# Substitutions in a nanobody against a bacterial nuclear transport factor 2 family protein

The target was a bacterial nuclear transport factor 2 family protein.

Target sequence: MTRHSSAAQSVASAVHTRLLTNRQVVEDFLDLINREGRVRDAFERHVGEEYIQHSPGVANGREAAIELLTGFVSSPGFAPVVKRIVSDHDVVVTFMHLVIDSHPGGLAVVDIWRLNDSKIVEHWDVVQAVPSTSANGNSMF

Starting nanobody, numbered sequentially rather than by an antibody scheme: QVQLQESGGGLVQPGGSLRLSCAASGSISSFVFMGWYRQPPGKQREWVATIILQIIELYADSVKGRFAISRDNAKNTVYLQMNDLKPEDTAVYYCNAHRGSDSSWGQGTQVTVSS

Predicted starting complex, target first:
Amino acid sequence: MTRHSSAAQSVASAVHTRLLTNRQVVEDFLDLINREGRVRDAFERHVGEEYIQHSPGVANGREAAIELLTGFVSSPGFAPVVKRIVSDHDVVVTFMHLVIDSHPGGLAVVDIWRLNDSKIVEHWDVVQAVPSTSANGNSMF
Amino acid sequence: QVQLQESGGGLVQPGGSLRLSCAASGSISSFVFMGWYRQPPGKQREWVATIILQIIELYADSVKGRFAISRDNAKNTVYLQMNDLKPEDTAVYYCNAHRGSDSSWGQGTQVTVSS
């Protein structure tokens, strides 16, 4: 793209901004948090000015989420493994197994992220303990 | 580091109830994991219950349906309600909290269930 008309300049601008899909946004967000422990940086990069929280275990607002996630990522043996990611329209759903040393059976976590203009603006979750037994003999993952 | 102090232990008859408290020296609102462990006489310490993300309750199989963990962030306190107590529940009960690498244990409180 070496020449610009009005339409060509609009295409070039989109290319230069490095368009991320909603899935890629959530993947980078979770990578910053889960692998790098950079919770505040993840929120600054990927979370919008509004952040609507539906998890009953988290107080409203970005700072409450940052504080609690920072506590999680710093836990000894923190080892989240994302098992599935599904993206549809403005929603990304992630399913993960979250383990720490003190609770090696861990948690099954489903997060639902809504994005607007490539920013996370709303969050829900469903969380349960991973049981030691199963009626079907399969893991939850 | 937060400092934890247990209270509420004592002597109780089988079938009785006790409520343990774990008071923290500071705010517990950011603590992801808070819980109770116990050490029966002559045995290793064993896990009893954990409250995660302020609402997710996990219990050892031996206490399910009899014990209930809860927390009150305004009072910086975690509770263990123990009902239908059995002689096997006799132990020193310890409170534990961790937030990342910050991990704290209380001094313990003795629970004795006499047959």

All structures and binding effects described here were predicted by calculation, and none was measured.

## Step 1: M34L and L53S

The first step combined M34L in the binder's CDR1 with L53S in CDR2, and the calculation disfavored the pair. In the starting design, M34 had made no lasting contact with the target, whereas L53 had rested against target F72. The variant could not be placed reliably on the target, so its contacts were unknown and neither substitution could be singled out. The starting design remained the baseline.

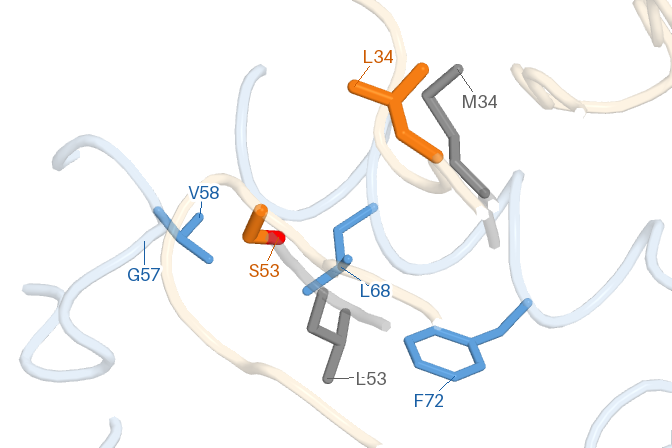
L53S and M34L are shown with target G57, L68 and F72, with old side chains in gray, new ones in orange and target residues in blue. Dashes in these pictures mark polar contacts in a single prediction; the discussion ignores those that don't recur across predictions.

## Step 2: F33Y and L58Y

Introducing tyrosines through F33Y in CDR1 and L58Y in CDR2 was also disfavored, and neither was kept. Binder F33 had lain against the hydrophobic target residues F72 and I100, and binder L58 against target H103 and A129. Both substitutions added a hydroxyl to a nonpolar side chain, but no dependable model of the complex emerged to show where these groups went.

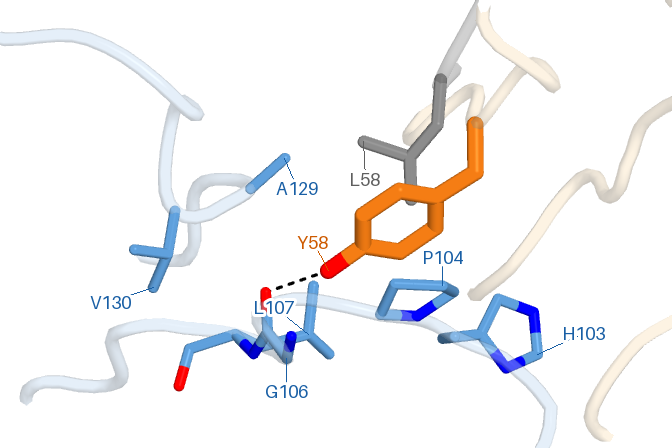
L58Y is shown with target H103, P104, L107 and A129.

## Step 3: L58Y

On its own, L58Y was neither favored nor disfavored, and the baseline stood. The tyrosine preserved the contacts with target H103 and A129 and added a hydrogen bond to the backbone of target G106. That bond brought no predicted gain, perhaps because it merely replaced bonds to water. By comparison, F33Y was the likelier liability in step 2.

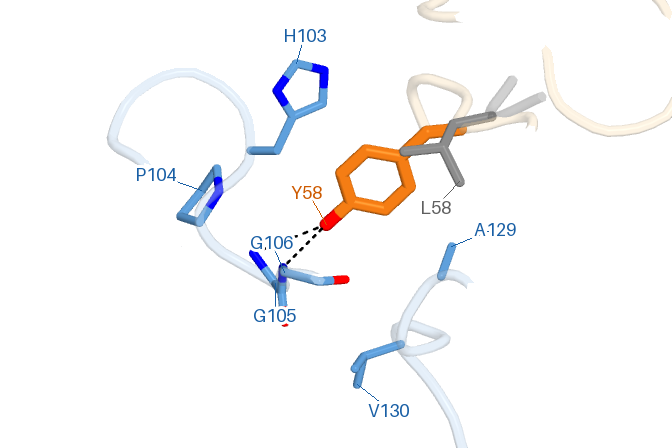
L58Y is shown with target H103, G106 and A129.

## Step 4: V32L and H98T

V32L in CDR1 and H98T in CDR3 were together favored by the calculation and entered the baseline. Like the valine before it, L32 met target L68, G71 and F72, and its extra carbon may have filled this nonpolar patch more fully. H98 had only grazed target I100 and S102, and T98 made no persistent contact. Elsewhere, binder D61 gained a hydrogen bond to target S132, while binder L53 left target F72. The benefit could not be assigned to either substitution alone.

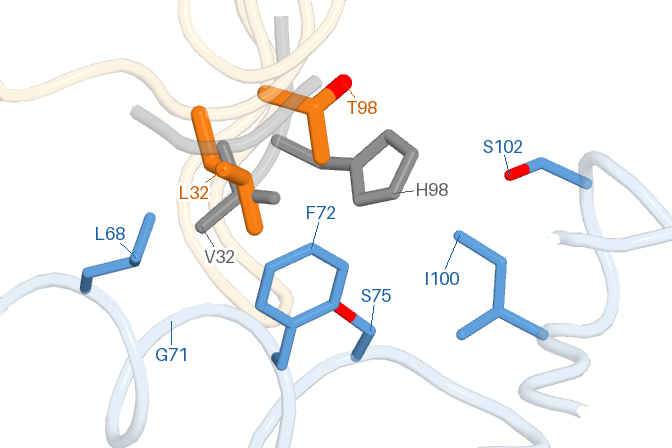
V32L and H98T are shown with target L68, G71, F72, I100 and S102.

## Step 5: S30T, I52P and I56V

The combination of S30T in CDR1 with I52P and I56V in CDR2 was strongly disfavored and was discarded. In the baseline, S30 had brushed target E67, while I52 and I56 had leaned on target strand residues L107 and V127, respectively. The variant had no reliable placement. Proline restricts the backbone and lacks an amide hydrogen, so it may have distorted CDR2, although its effect was not isolated.

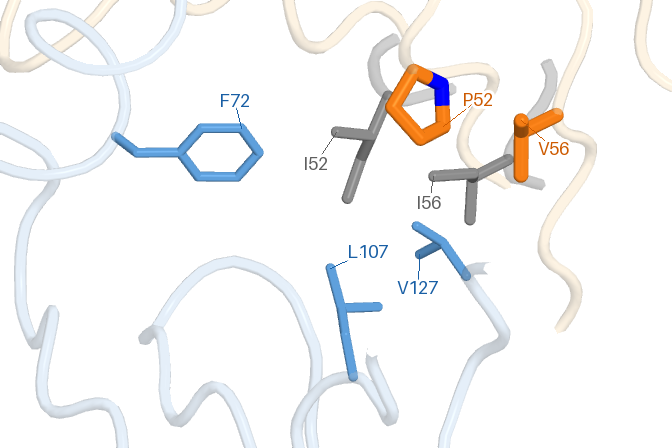
I56V and I52P are shown with target F72, L107 and V127.

## Step 6: L53F

The single CDR2 substitution L53F was disfavored, so leucine stayed. Leucine had contacted target L68, and phenylalanine reached both E67 and L68 on the same helix. Binder W47 gained a contact with target A129, but binder I52, I56 and L58 lost theirs with target L107, V127 and H103, respectively. Accommodating the larger ring appeared to shift the binder at the expense of the rest of CDR2.

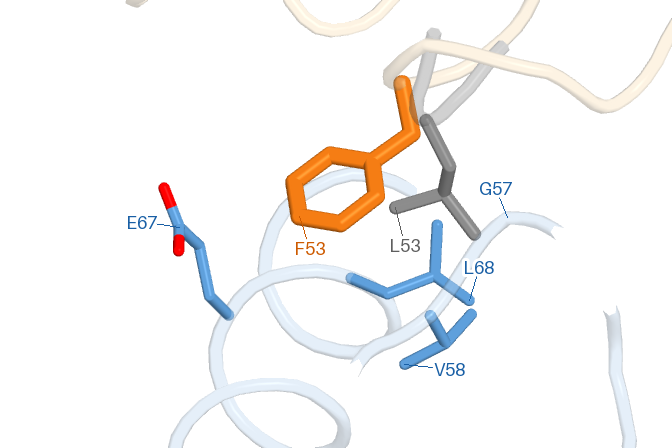
L53F is shown with target G57, E67 and L68, with the old binder superimposed on the new pose.

## Step 7: T50Q, Q54L and I56W

Three CDR2 substitutions, T50Q, Q54L and I56W, were heavily disfavored as a group and were dropped. T50 had both rested against target H103 and hydrogen-bonded to it, Q54 had lacked a stable partner, and I56 had contacted target V127. A longer glutamine might have disrupted the hydrogen bond, or tryptophan might have crowded the strand, but without a credible bound structure both ideas remained conjecture.

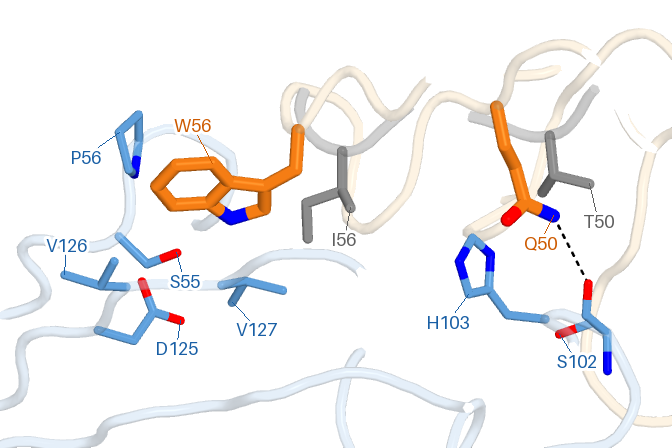
I56W and T50Q are shown with target P56, S102, H103 and V127.

## Step 8: G100H

G100H, in CDR3, was disfavored by the calculation and was not retained. The glycine had lightly touched target G71, S74, S75 and P76. Histidine settled against target T70 instead, and binder I52 lost its contact with target L107. This suggested that a side chain here was hard to accommodate without disturbing other parts of the interface.

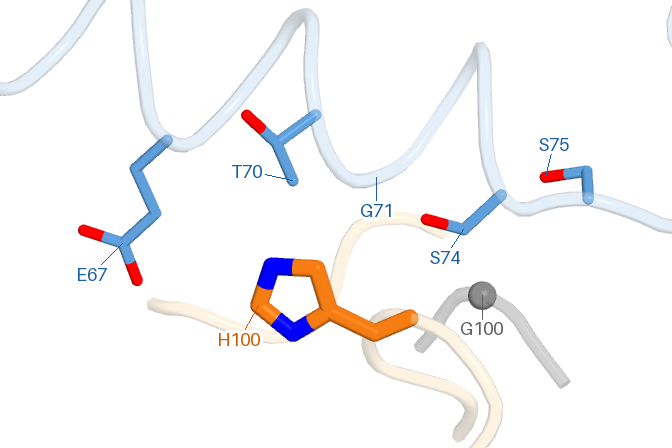
G100H is shown with target T70, G71, S74 and S75.

## Step 9: F33L, I55L and G100S

With one substitution in each CDR, the set F33L, I55L and G100S was strongly disfavored, leaving the baseline unchanged. F33 had engaged target F72, I100 and H103, I55 had lain on target P56, and binder G100 had skimmed the surface around target S74. The calculation found no trustworthy binding arrangement. Loss of the aromatic ring at position 33 was a plausible cause, though inseparable from the other changes.

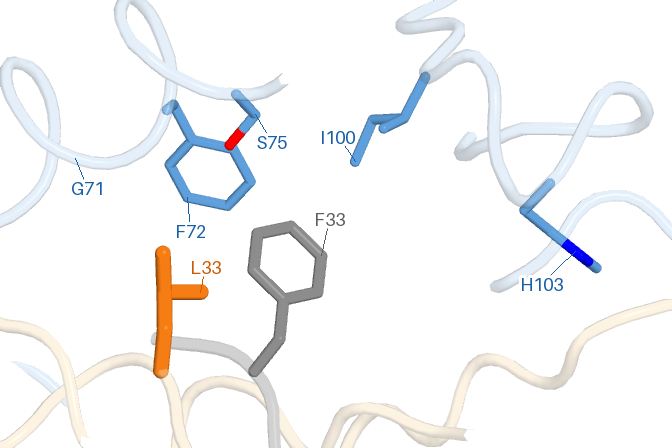
F33L is shown with target F72, I100 and H103.

## Step 10: I52L

The CDR2 substitution I52L was favored and became part of the baseline. Isoleucine had contacted target L107, whereas leucine, which branches one carbon farther from the backbone, met target F72. In the binder's framework, Y37 gained a hydrogen bond to the backbone of target S102, and W47 gained a contact with target A129. Binder L53 also reached target G57, while binder L58 parted from target H103 and A129. Because the two side chains are isomers, shape rather than size probably drove the gain.

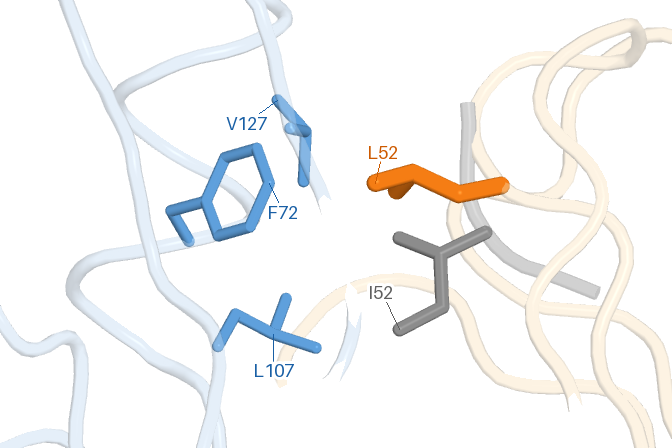
I52L is shown with target F72, L107 and V127.

## Step 11: F33Y

Tested alone, F33Y was disfavored, and phenylalanine was retained. Tyrosine stayed against target H103 and both contacted and hydrogen-bonded to target S102, but it gave up target F72 and I100. The hydroxyl seemed to draw the ring toward a polar partner, and the new bond apparently did not repay the lost hydrophobic packing. This agreed with the inference from steps 2 and 3.

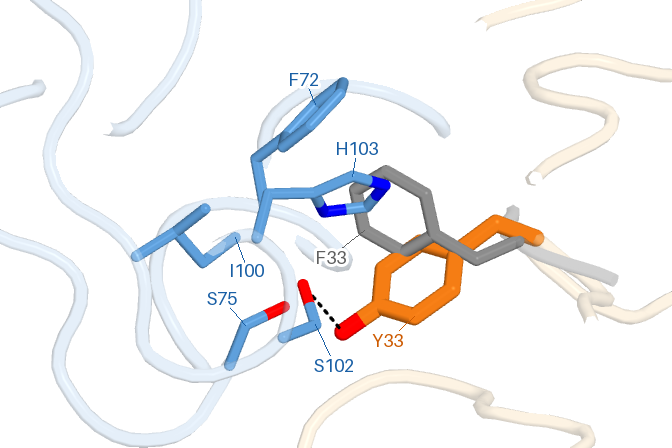
F33Y is shown with target F72, I100, S102 and H103.

## Step 12: G100L

G100L in CDR3 was likewise disfavored and set aside. Glycine had made glancing contact with target G71, S74, S75 and P76, while leucine grazed only G71 and S75. These small differences explained little. Since histidine had also been disfavored, as had serine in combination, the loop may have depended on glycine's small size or backbone freedom.

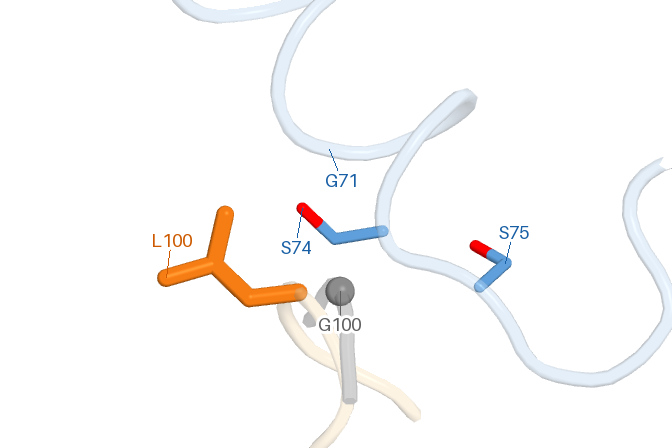
G100L is shown with target G71, S74 and S75.

## Step 13: M34L and I55T

Pairing M34L in CDR1 with I55T in CDR2 was favored by the calculation, and both were carried forward. Neither residue at position 34 made a sustained target contact, and threonine lay on target P56 just as isoleucine had. The only other change was that binder L53 lost target G57, so the contacts did not account for the gain. The result did show that M34L, part of the disfavored pair in step 1, was tolerable in this setting.

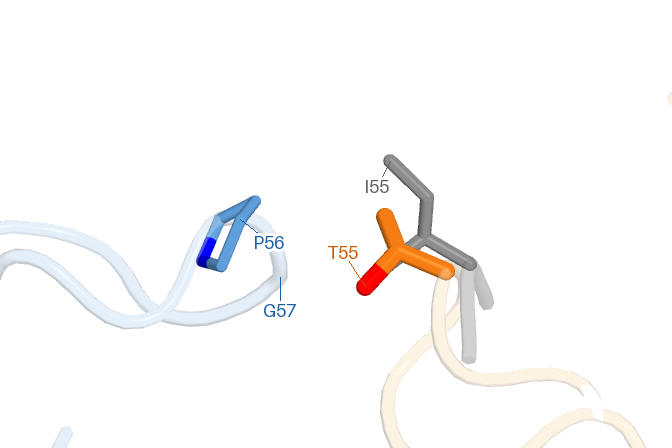
I55T is shown with target P56 and G57.

## Step 14: T55I and S101R

The reversion T55I, made together with S101R in CDR3, was disfavored, and the baseline held. Position 55 remained against target P56, and arginine, like serine, only brushed target S74. The contacts again offered no explanation. Steps 13 and 14 were both consistent with a preference for threonine over isoleucine, but each included a second substitution.

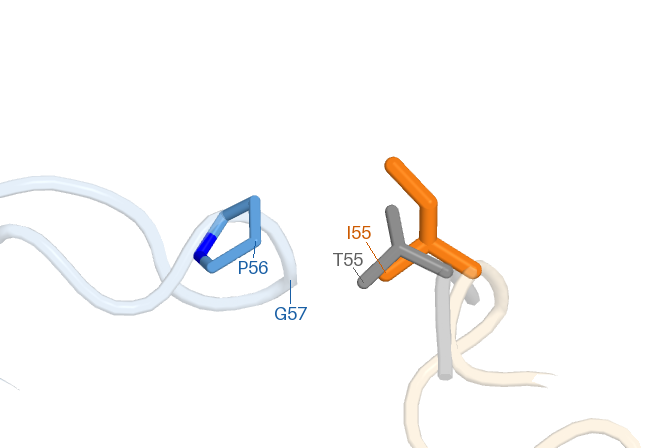
T55I is shown with target P56 and G57.

## Step 15: L32Y and L52Y

L32Y in CDR1 and L52Y in CDR2 left the calculation essentially indifferent and were not adopted. Y32 kept target L68 and G71 but lost F72, whereas Y52 kept target F72 and added V127. Binder D61 also gained a hydrogen bond to target T133. Aromatic rings were therefore tolerated at this pair of positions, with gains and losses that may have cancelled.

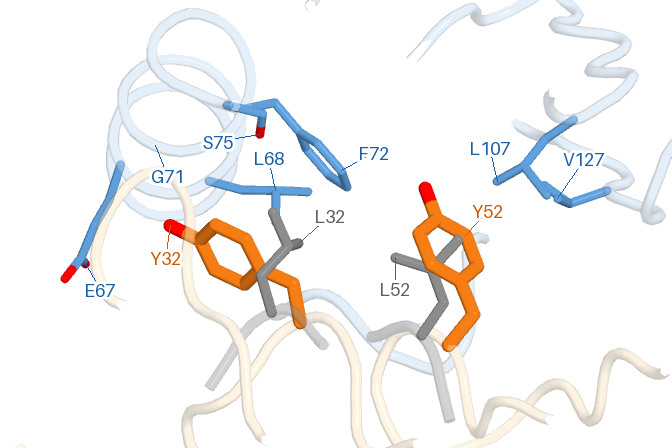
L32Y and L52Y are shown with target L68, G71, F72 and V127.

## Step 16: L52I, T55S and Y59F

The CDR2 substitutions L52I, T55S and Y59F were disfavored by a wide margin, and none was kept. Residue 52 moved from target F72 back to L107, S55 failed to hold target P56, and F59 lost the faint contact that tyrosine had made with target A129. Binder L53 gained target F72, but binder Y37 lost its bond to target S102, and binder L58 lost target L107 and Q128. The changes at residues 52 and 37 reversed those of step 10, implicating L52I, although removal of threonine's methyl group may also have contributed.

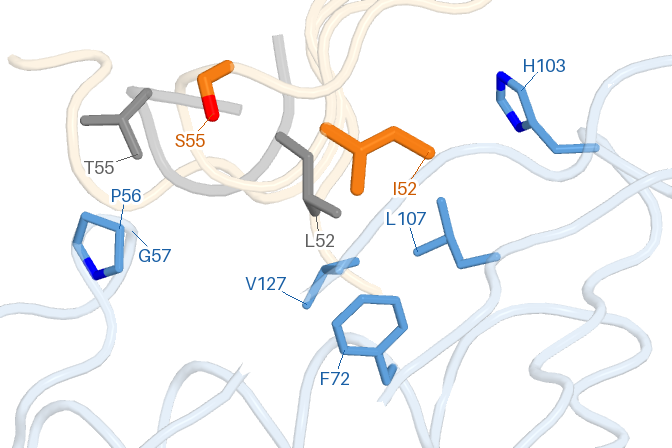
L52I and T55S are shown with target P56, F72 and L107.

## Step 17: T98Q

T98Q in CDR3 was favored and joined the baseline. Where threonine had made no stable contact, glutamine just reached target S75, P76 and S102. A longer, neutral polar side chain plausibly suited these largely polar loop residues, though such light contacts explained the gain only weakly.

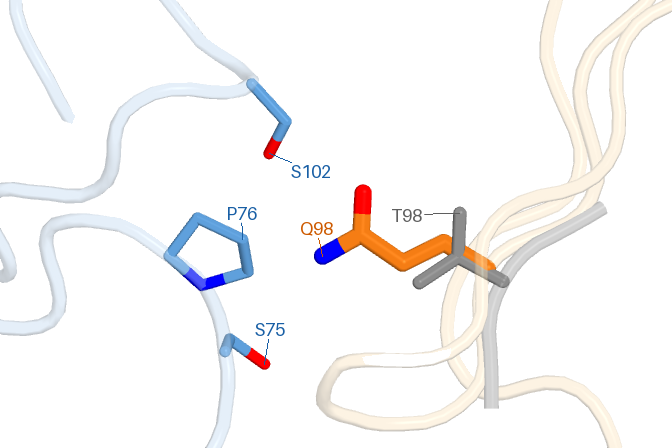
T98Q is shown with target S75, P76 and S102.

## Step 18: L53A, I56T and E57L

Together, L53A, I56T and E57L in CDR2 were favored by the calculation and were retained. In the baseline model, L53 had lain against target L68 and F72, whereas alanine only grazed target G57 and L68. T56 touched target V127 more lightly than isoleucine had, and binder residue 57 had no consistent partner before or after. Binder T55, however, gained a hydrogen bond to the backbone of target G57. Smaller neighbors may have let it approach that loop, but no single substitution could be credited.

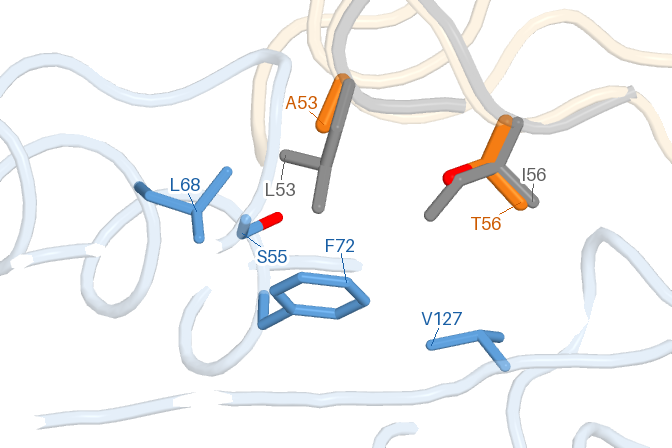
L53A and I56T are shown with target L68, F72 and V127.

## V32L, M34L, I52L, L53A, I55T, I56T, E57L and H98Q combined

The design from step 18 was the best overall. The calculation strongly favored it over the starting nanobody and predicted its interface with confidence.

Final sequence: QVQLQESGGGLVQPGGSLRLSCAASGSISSFLFLGWYRQPPGKQREWVATILAQTTLLYADSVKGRFAISRDNAKNTVYLQMNDLKPEDTAVYYCNAQRGSDSSWGQGTQVTVSS

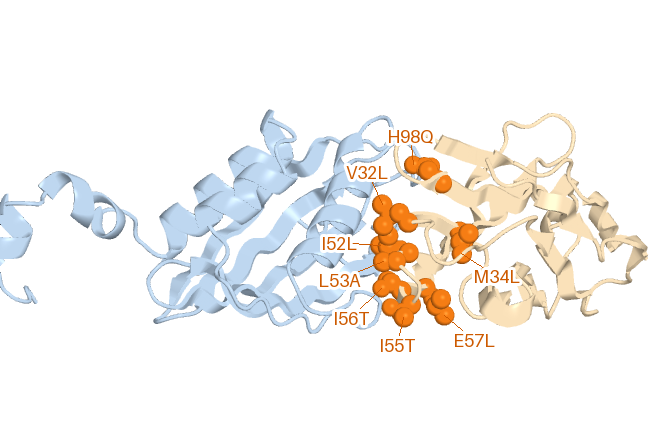
The whole final complex is shown with the target in pale blue, the binder in pale orange and side chains that differ from the start as orange spheres.

The predictions favored a hydrophobic cluster of binder L32, F33 and L52 around target F72, with F33 also reaching target I100 and H103. Hydrogen bonds complemented this cluster, running from binder Y37, T50, T55, D61 and the S101 backbone to target S102, H103, G57, S132 and S74, respectively, and mostly engaging the target's backbone. Binder W47 added packing against target H103 and A129, and binder L58 against target L107 and Q128.

On the binder, the calculation preferred phenylalanine at 33, leucine over isoleucine at 52, glutamine over threonine at 98 and glycine at 100. Leucine at 32, alanine at 53 and threonine at 55 and 56 were supported only in combinations. The predictions argued against a hydroxyl on the ring at 33, phenylalanine at 53 and bulk at 100, and less directly against proline at 52, glutamine at 50 and tryptophan at 56. An added hydrogen bond did not by itself improve predicted binding, least of all when it cost binder residue 33 its packing against target F72 and I100.